Q: The target is a DUF4154 domain-containing protein from Pseudothauera, or possibly one domain of it, with this sequence: MPAHLRPSVLLAALAAAAANAADAPAPVDERALQLPRIVLGIVAYARWPQPLPGYRLCIAGEAAELDALLNVPAAVGERPLEARRIDLDDDGAIPPACDIIYLGRGTAPQARRSLYAAAAGQPVLTISTVDGECAEGSQFCLRVPPVPGTPTLLLNLDAISRGAVRVNPRVLQITRSLEDGR

The starting design is a 67-residue minibinder: PSASLLYRLIFEEVMKLFGDPNPPGSPIRIEFVPDAPAERAEAARSSGEDLRALRREALRELRRWLR

Structure prediction before any mutation:
């Protein structure tokens, strides 16, 4: 062992001892529990102009908080929800087979702007976690602070009104629905 | 557009009916994106009678949602 690594080995041993002392299961990632439920909750209040037999959630960029939706079958009411990853085109075309598009970290700002322009009049619902003021044109935005901070759901009524997905105004009661099903 | 204002009035009526969407201890907060400048200008140009008529329409739409 090189001599200059001995102090680092001691610090690593203390860190390892702390990890061993917490020989309980790894802490549950609260955002990985919260965000899927919030997304499903939003969908529950949305109405597409053509009845959907199931919901197709398209996830662009980094959204590890939604991994449960990619790995485990989900439902909204009696309808299945299936998630898949997508890449956004710079040309702004609505990706095929998407009823909901979730915009995560690392998506290009130009691609997001083009998507919102293309979404006007279209039966697609947009949710963004990369625009904390919801100023880019997404219909819904989630501002997600570090735990234990409380997420904020921002409703962009102007953007919602321009799209073809209608939102039940009971969505304002989503806080109660999430509280009950926690 | 006036569709955006109508939608905003619908949500105002829902808040009157069901109360504050942000009770203490809520697992999520709800906020609205501020009106676009064009929408604020439209609302500012609306007469009191125009706004009352639009609010009556908002109540009709809300009843359709609530059945």
């Amino acid at each position: 062992m090189p001599a200059h690594l001995r102090p680092s080995v001691l610090l690593a041993a203390l860190a390892a001892a702390a990890a061993n002392a917490a020989d309980a299961p790894a802490p549950v990632d609260e955002r990985a529990l919260q965000l899927p439920r919030i997304v499903l909750g939003i969908v529950a209040y949305a109405r597409w102009p053509q009845p959907l037999p199931g919901y197709r959630l398209c996830i662009a960029g980094e959204a590890a908080e939604l991994d449960a939706l990619l790995n485990v079958p989900a439902a909204v009411g009696e309808r299945p929800l299936e998630a898949r990853r997508i890449d956004l085109d710079d040309d702004g075309a609505i990706p095929p087979a998407c009823d909901i598009i979730y915009l995560g970290r690392g998506t290009a700002p130009q691609a997001r702007r083009s998507l919102y322009a293309a979404a006007a009049g279209q039966p697609v619902l947009t949710i963004s976690t990369v625009d904390g003021e919801c100023a880019e044109g997404s219909q819904f935005c989630l501002r997600v602070p570090p735990v234990p901070g409380t997420p904020t759901l921002l409703l962009n009524l102007d953007a919602i009104s321009r799209g073809a997905v209608r939102v039940n105004p009971r969505v304002l009661q989503i806080t109660r629905s999430l509280e009950d099903g926690r | 557009p006036s569709a955006s204002l109508l939608y905003r009035l619908i949500f105002e009526e829902v808040m009157k009916l069901f109360g504050d969407p942000n009770p203490p201890g809520s697992p999520i907060r709800i906020e609205f994106v501020p009106d676009a400048p064009a929408e604020r200008a439209e609302a500012a140009r609306s007469s009191g009678e125009d706004l009352r008529a639009l609010r009556r329409e908002a109540l009709r739409e809300l009843r359709r949602w609530l059945r």

Where does it sit?

A: The binder's strand, residues 29 to 32, pairs with the target's backbone from P151 to L155. Its first helix lies across a hydrophobic patch formed by target L155, L157, P169 and L172, and its third helix rests W65 against target R47 and the stretch from R166 to P169. All structures and binding outcomes here are computed rather than measured. Each mutant is compared with the parent sequence, meaning the best design so far.

Q: What happens to binding with binder mutations V14->D, P23->D and E39->V?

A: It likely goes down, so the parent stays. Binder V14 packs against target P169 and L172, whereas aspartate loses L172 and forms a salt bridge with R170. Position 23 loses a faint contact, and V39 no longer presses a negative charge against target D158. Charge beside the hydrophobic patch may be the cost, but the mutations are not separated.

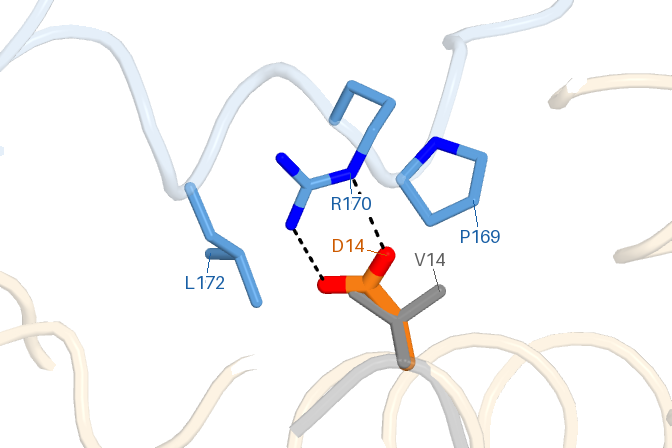
Binder V14->D near target P169, R170 and L172, with the old side chain gray, the new one orange and target residues blue. Each close-up shows one of several predicted models, with close polar atoms joined by dashes; the discussion ignores those that don't recur across predictions.

Q: Does F11->Y damage the interface?

A: No, binding likely holds, and the parent is unchanged. Tyrosine keeps the ring's contacts with target L155, L157, P169, V171 and L172, although nearby binder S4 and Y7 lose their hydrogen bonds to the target.

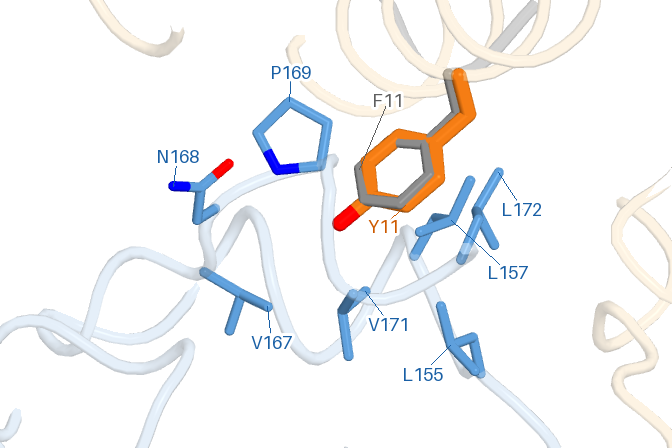
Binder F11->Y among target L155, L157, P169, V171 and L172.

Q: Does the V14->F mutant outperform the parent?

A: Yes, it is predicted to, and it becomes the parent sequence. Phenylalanine keeps valine's contacts with target P169 and L172 and also reaches R170 and Q173. The larger ring probably covers this helical surface more fully, outweighing contacts lost by binder F18, S26 and P27.

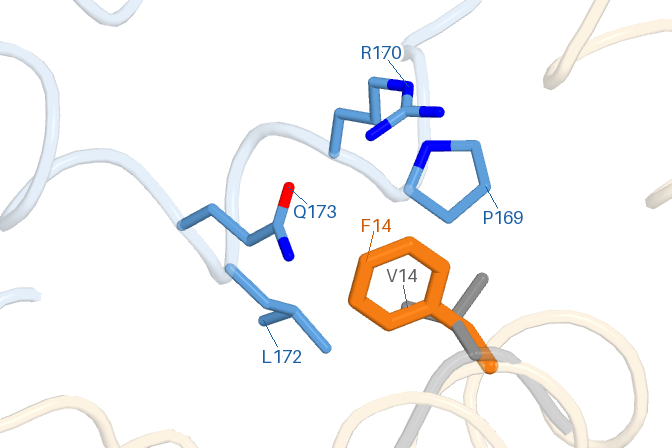
Binder V14->F beside target P169, R170, L172 and Q173.

Q: How does F11->Y compare on this new parent?

A: Its predicted affinity is a close match, so it is not adopted. The hydroxyl hydrogen-bonds to the backbone of target V167, but the ring loses L155, and the two changes may offset each other.

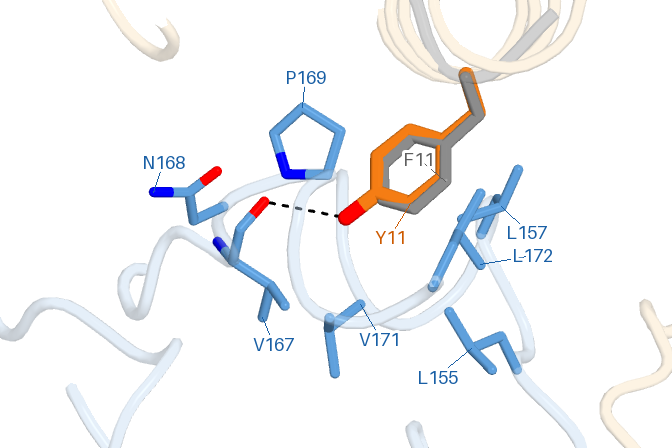
Binder F11->Y near target L155, L157, V167 and P169.

Q: What do Y7->F, R29->K and L66->K do to binding?

A: It likely drops, and they are discarded. Without a hydroxyl, binder F7 cannot hydrogen-bond to target V167. K29 preserves the strand pairing, while K66 only grazes target R170, which leucine packs against. The lost bond or the positive charge near R170 could each contribute.

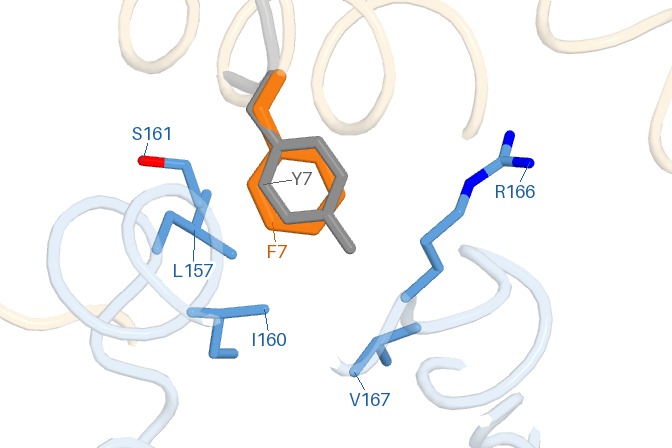
Binder Y7->F near target L157, I160, S161 and V167.

Q: Is R29->P harmful to the interface?

A: No, binding is expected to hold, and the parent stays. Proline has no backbone NH to donate, and the bond to target P151 disappears. The bond to L153 and the packing on T152 survive, suggesting that this end of the pairing has some slack.

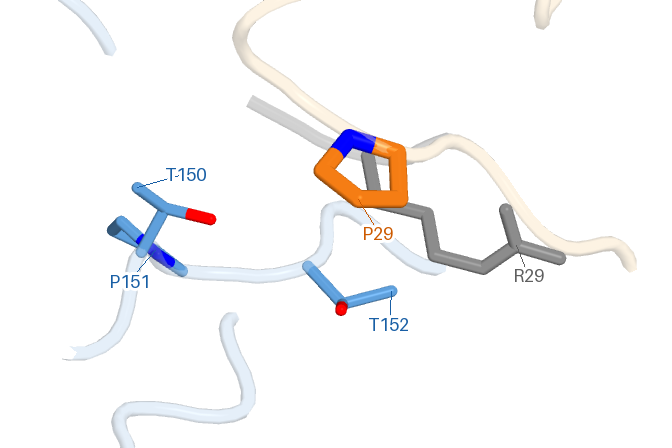
Binder R29->P beside target T150, P151 and T152.

Q: Do Y7->E, S26->L and E31->I together beat the parent?

A: No, the two are predicted to perform alike, so nothing carries forward. Binder E7 keeps only target L157, and L26 settles against T175. I31 trades the salt bridge with target R143 for packing on L154, with its backbone bonds intact. Neither that bridge nor the Y7 hydrogen bond appears essential in this combination.

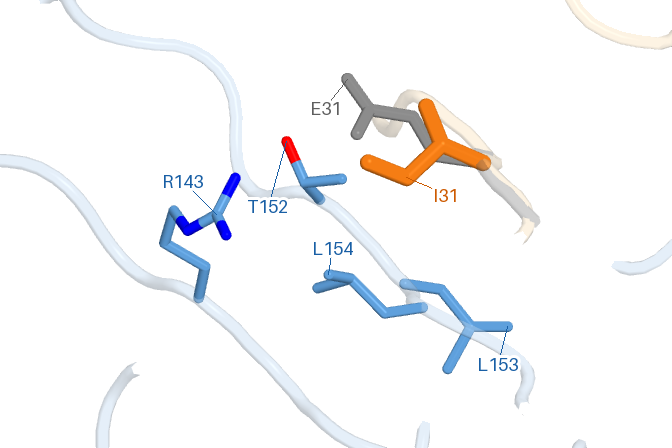
Binder E31->I near target R143, T152, L153 and L154.

Q: Where does A3->R stand against the parent?

A: About level in predicted affinity, so the parent remains. Alanine hardly reaches target S161, while arginine packs against it and hydrogen-bonds to its backbone. Such a bond at the interface's edge may gain little because water competes for it.

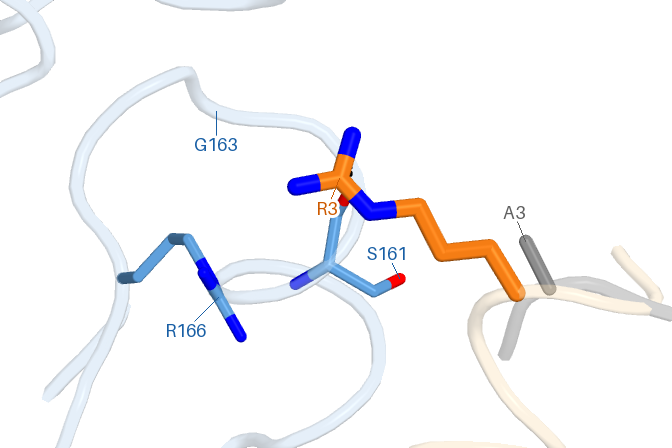
Binder A3->R near target S161, G163 and R166.

Q: How does binding respond to Y7->F, F14->Y and V33->T?

A: It likely stays put, as does the parent. Binder F7 again lacks the bond to target V167, Y14 keeps the ring's packing and adds a hydrogen bond to Q173, and T33 loses packing on L155 but keeps its backbone bond. Unless something compensates here, Y7->F alone probably does not explain the earlier drop.

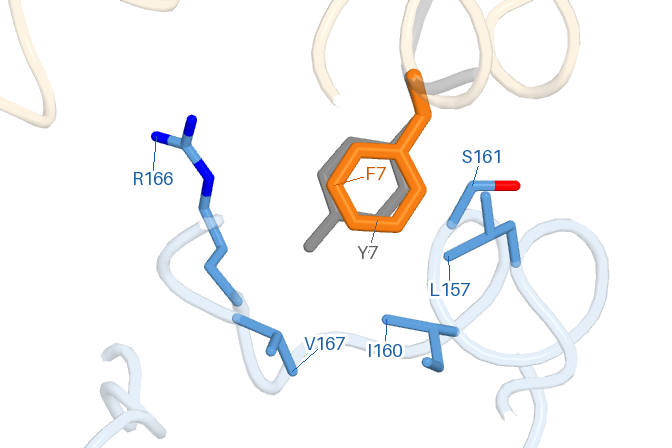
Binder Y7->F beside target L157, I160, S161 and V167.

Q: Does the interface suffer with I28->M, R29->W and W65->G?

A: Yes, binding likely weakens, and the parent is kept. Binder M28 adds contacts with target P151 and T175, and W29 maintains the pairing. G65, however, loses all of tryptophan's packing on target R47 and R166 to P169, leaving a backbone bond to N168. That loss is the likeliest cause, and glycine may also loosen the helix.

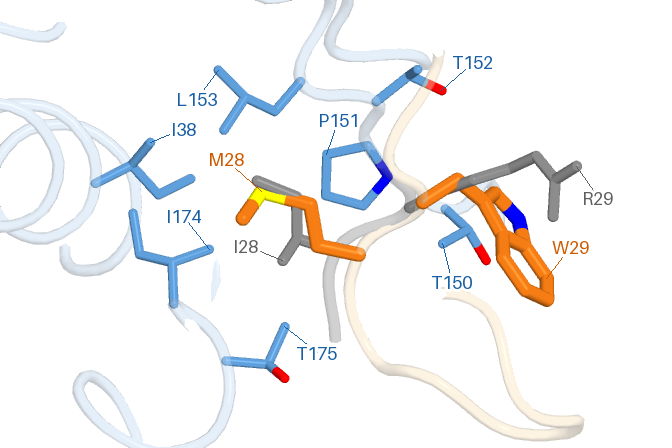
Binder I28->M and R29->W near target I38, P151, T152, L153 and T175.

Q: Does P27->G improve on the parent?

A: No, predicted binding is similar, and it is left out. The binder's loop exchanges proline's packing on target T175 for a backbone hydrogen bond to Q34, while neighboring S26 takes over the T175 contact.

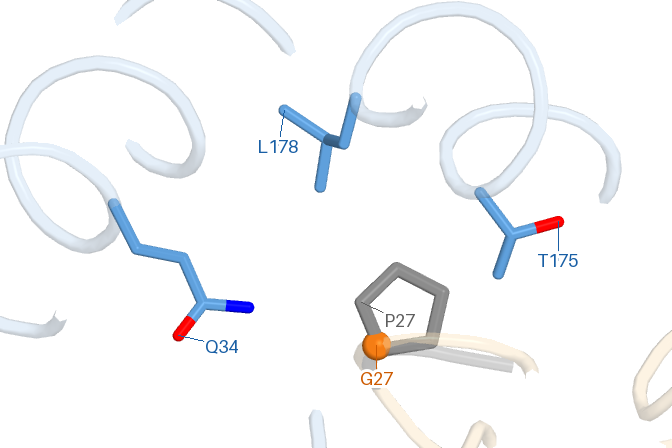
Binder P27->G near target Q34, T175 and L178.

Q: How does the mutant with S4->N, F14->Q and E31->I compare?

A: It falls far short in predicted affinity and is dropped. Binder N4 hydrogen-bonds to target S161 instead of D158, and I31 gives up the R143 salt bridge. Q14 retains only target P169, losing R170, L172 and Q173. Since E31->I is tolerated in another combination, losing the ring at 14 is the leading suspect, though S4->N may contribute.

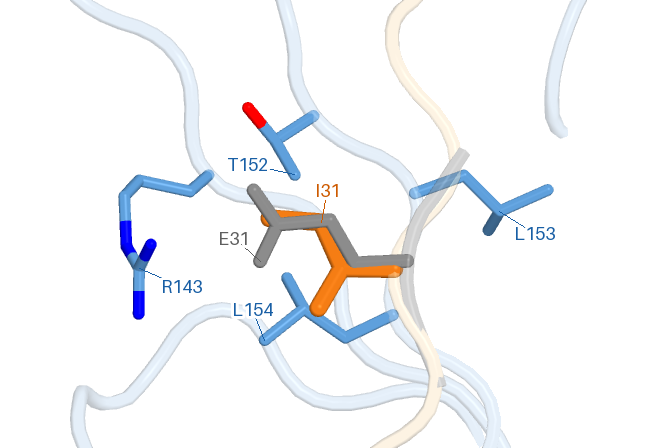
Binder E31->I beside target R143, T152, L153 and L154.

Q: What happens to binding with P23->E?

A: It is likely unchanged, and the parent stands. Neither side chain at this binder loop position makes steady contact with the target.

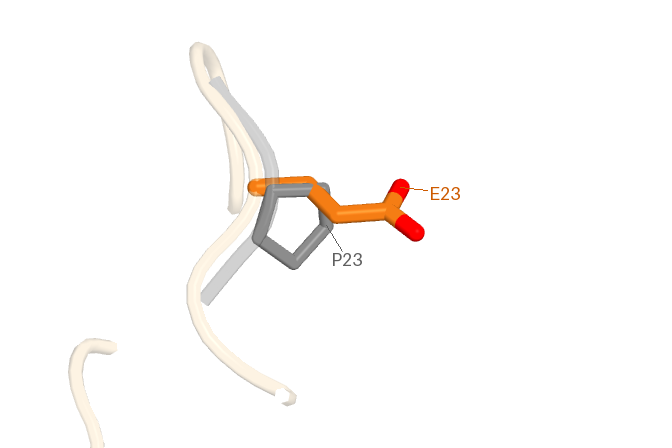
Binder P23->E, with no target residue close enough to draw.

Q: Does A3->K hurt the interface?

A: No, binding likely holds, with no change of parent. Like alanine, lysine only brushes target S161, and it lacks the hydrogen bond that arginine makes.

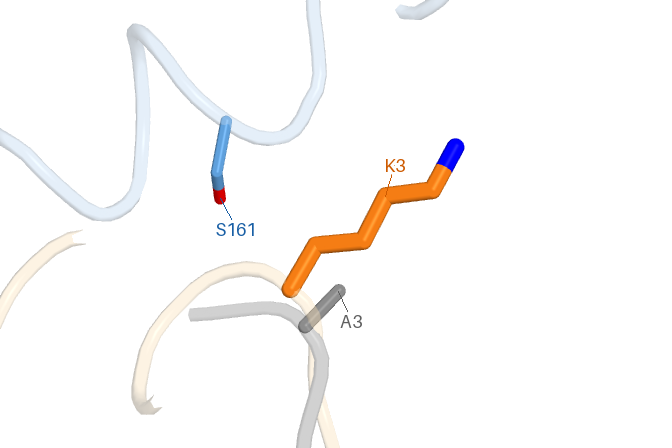
Binder A3->K near target S161.

Q: Does the mutant with I28->L, V33->P and W65->F outperform the parent?

A: No, they are modelled as binding alike, so the parent stays. Binder L28 extends to target P151, T175 and L178, while P33 keeps its packing but loses the backbone bond to L155. F65 loses target R47 and R166 yet still covers V167 to P169, so a smaller ring may suffice there.

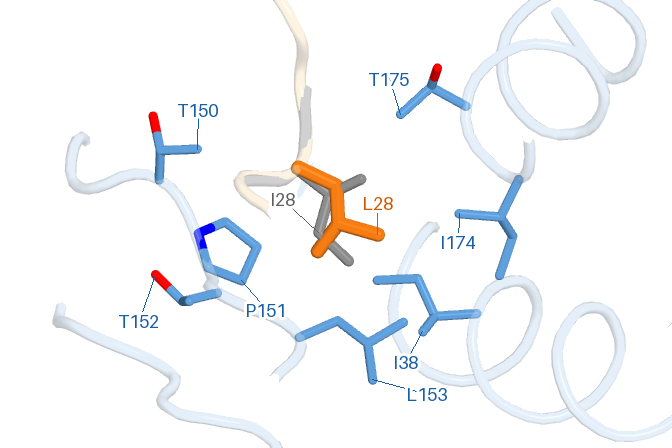
Binder I28->L near target I38, P151, T152, L153 and T175.

Q: How do A3->R, F11->Y and A36->P together compare with the parent?

A: The mutant is predicted to bind better and becomes the parent sequence. Binder R3 hydrogen-bonds to the backbone of target S161. Y11 takes over the V167 bond from Y7 while keeping its packing on target L155, and P36 packs against D158, which alanine scarcely reaches. Binder E61 also gains a salt bridge with target R166. A3->R and F11->Y are each neutral alone, so the gain may come from proline, perhaps stiffening its loop, or from the combination.

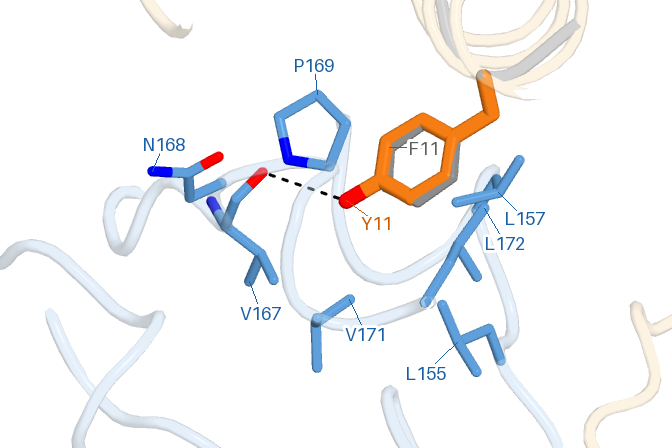
Binder F11->Y among target L155, L157, V167, P169 and L172.

Q: What do P1->I, M15->I and R29->P do to binding?

A: It likely stays level, and none is adopted. Binder position 1 remains clear of the target, and I15 packs on target L172 as methionine does. P29 again loses the backbone bond to P151 and keeps the one to L153.

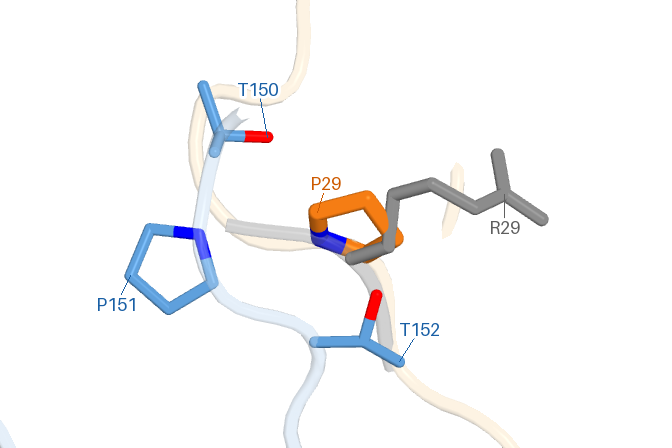
Binder R29->P near target T150, P151 and T152.

Q: Do F18->K, S26->G and L62->E damage the interface?

A: Yes, predicted binding suffers greatly, and the parent is retained. The contacts do not explain a loss this large. Binder positions 18 and 26 only graze the target before and after, and E62 loses a faint touch on target P169. Replacing two hydrophobic helix residues with charged ones might disturb the binder's own packing.

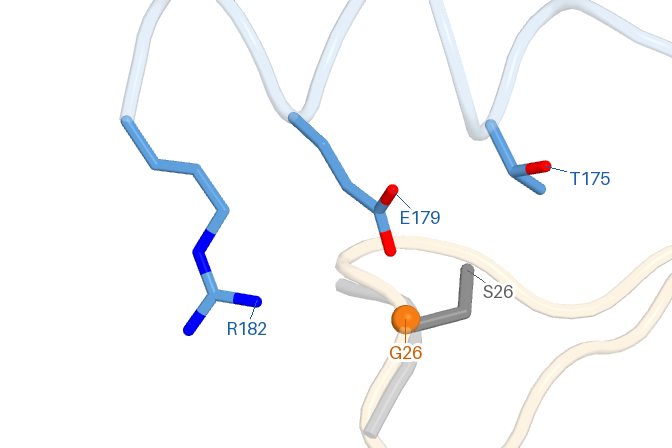
Binder S26->G near target T175, E179 and R182.

Q: Which design is best overall?

A: The one carrying A3->R, F11->Y, V14->F and A36->P, which has a confidently modelled interface and is predicted to bind better than the start: PSRSLLYRLIYEEFMKLFGDPNPPGSPIRIEFVPDPPAERAEAARSSGEDLRALRREALRELRRWLR

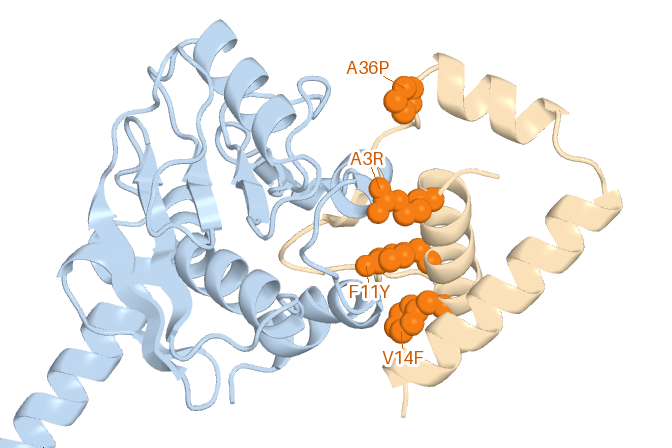
The whole final complex, with the target pale blue, the binder pale orange and the side chains that differ from the start as orange spheres.

Q: What does this target want from a binder?

A: The predictions favor aromatic rings on its hydrophobic patch and a strand paired with its own. The clearest preference is for a ring at binder position 14, covering target P169, R170, L172 and Q173. Phenylalanine improves on valine there, and tyrosine appears tolerated. Position 11 accepts either ring against target L157, P169 and L172, beside binder F32, which is never varied. Position 65 appears to want an aromatic side chain over target V167 to P169.

Binder residues 29 to 33 hold the backbone pairing, with bonds to target L153 and L155 at its center and more freedom at either end. R3, Y11 and P36 are favored as a set, whereas positions 1, 23 and 27 seem permissive.

The predictions argue against aspartate or glutamine at 14, glycine at 65, lysine at 66, and charges at 18 and 62, although each warning comes from a mutant with several mutations.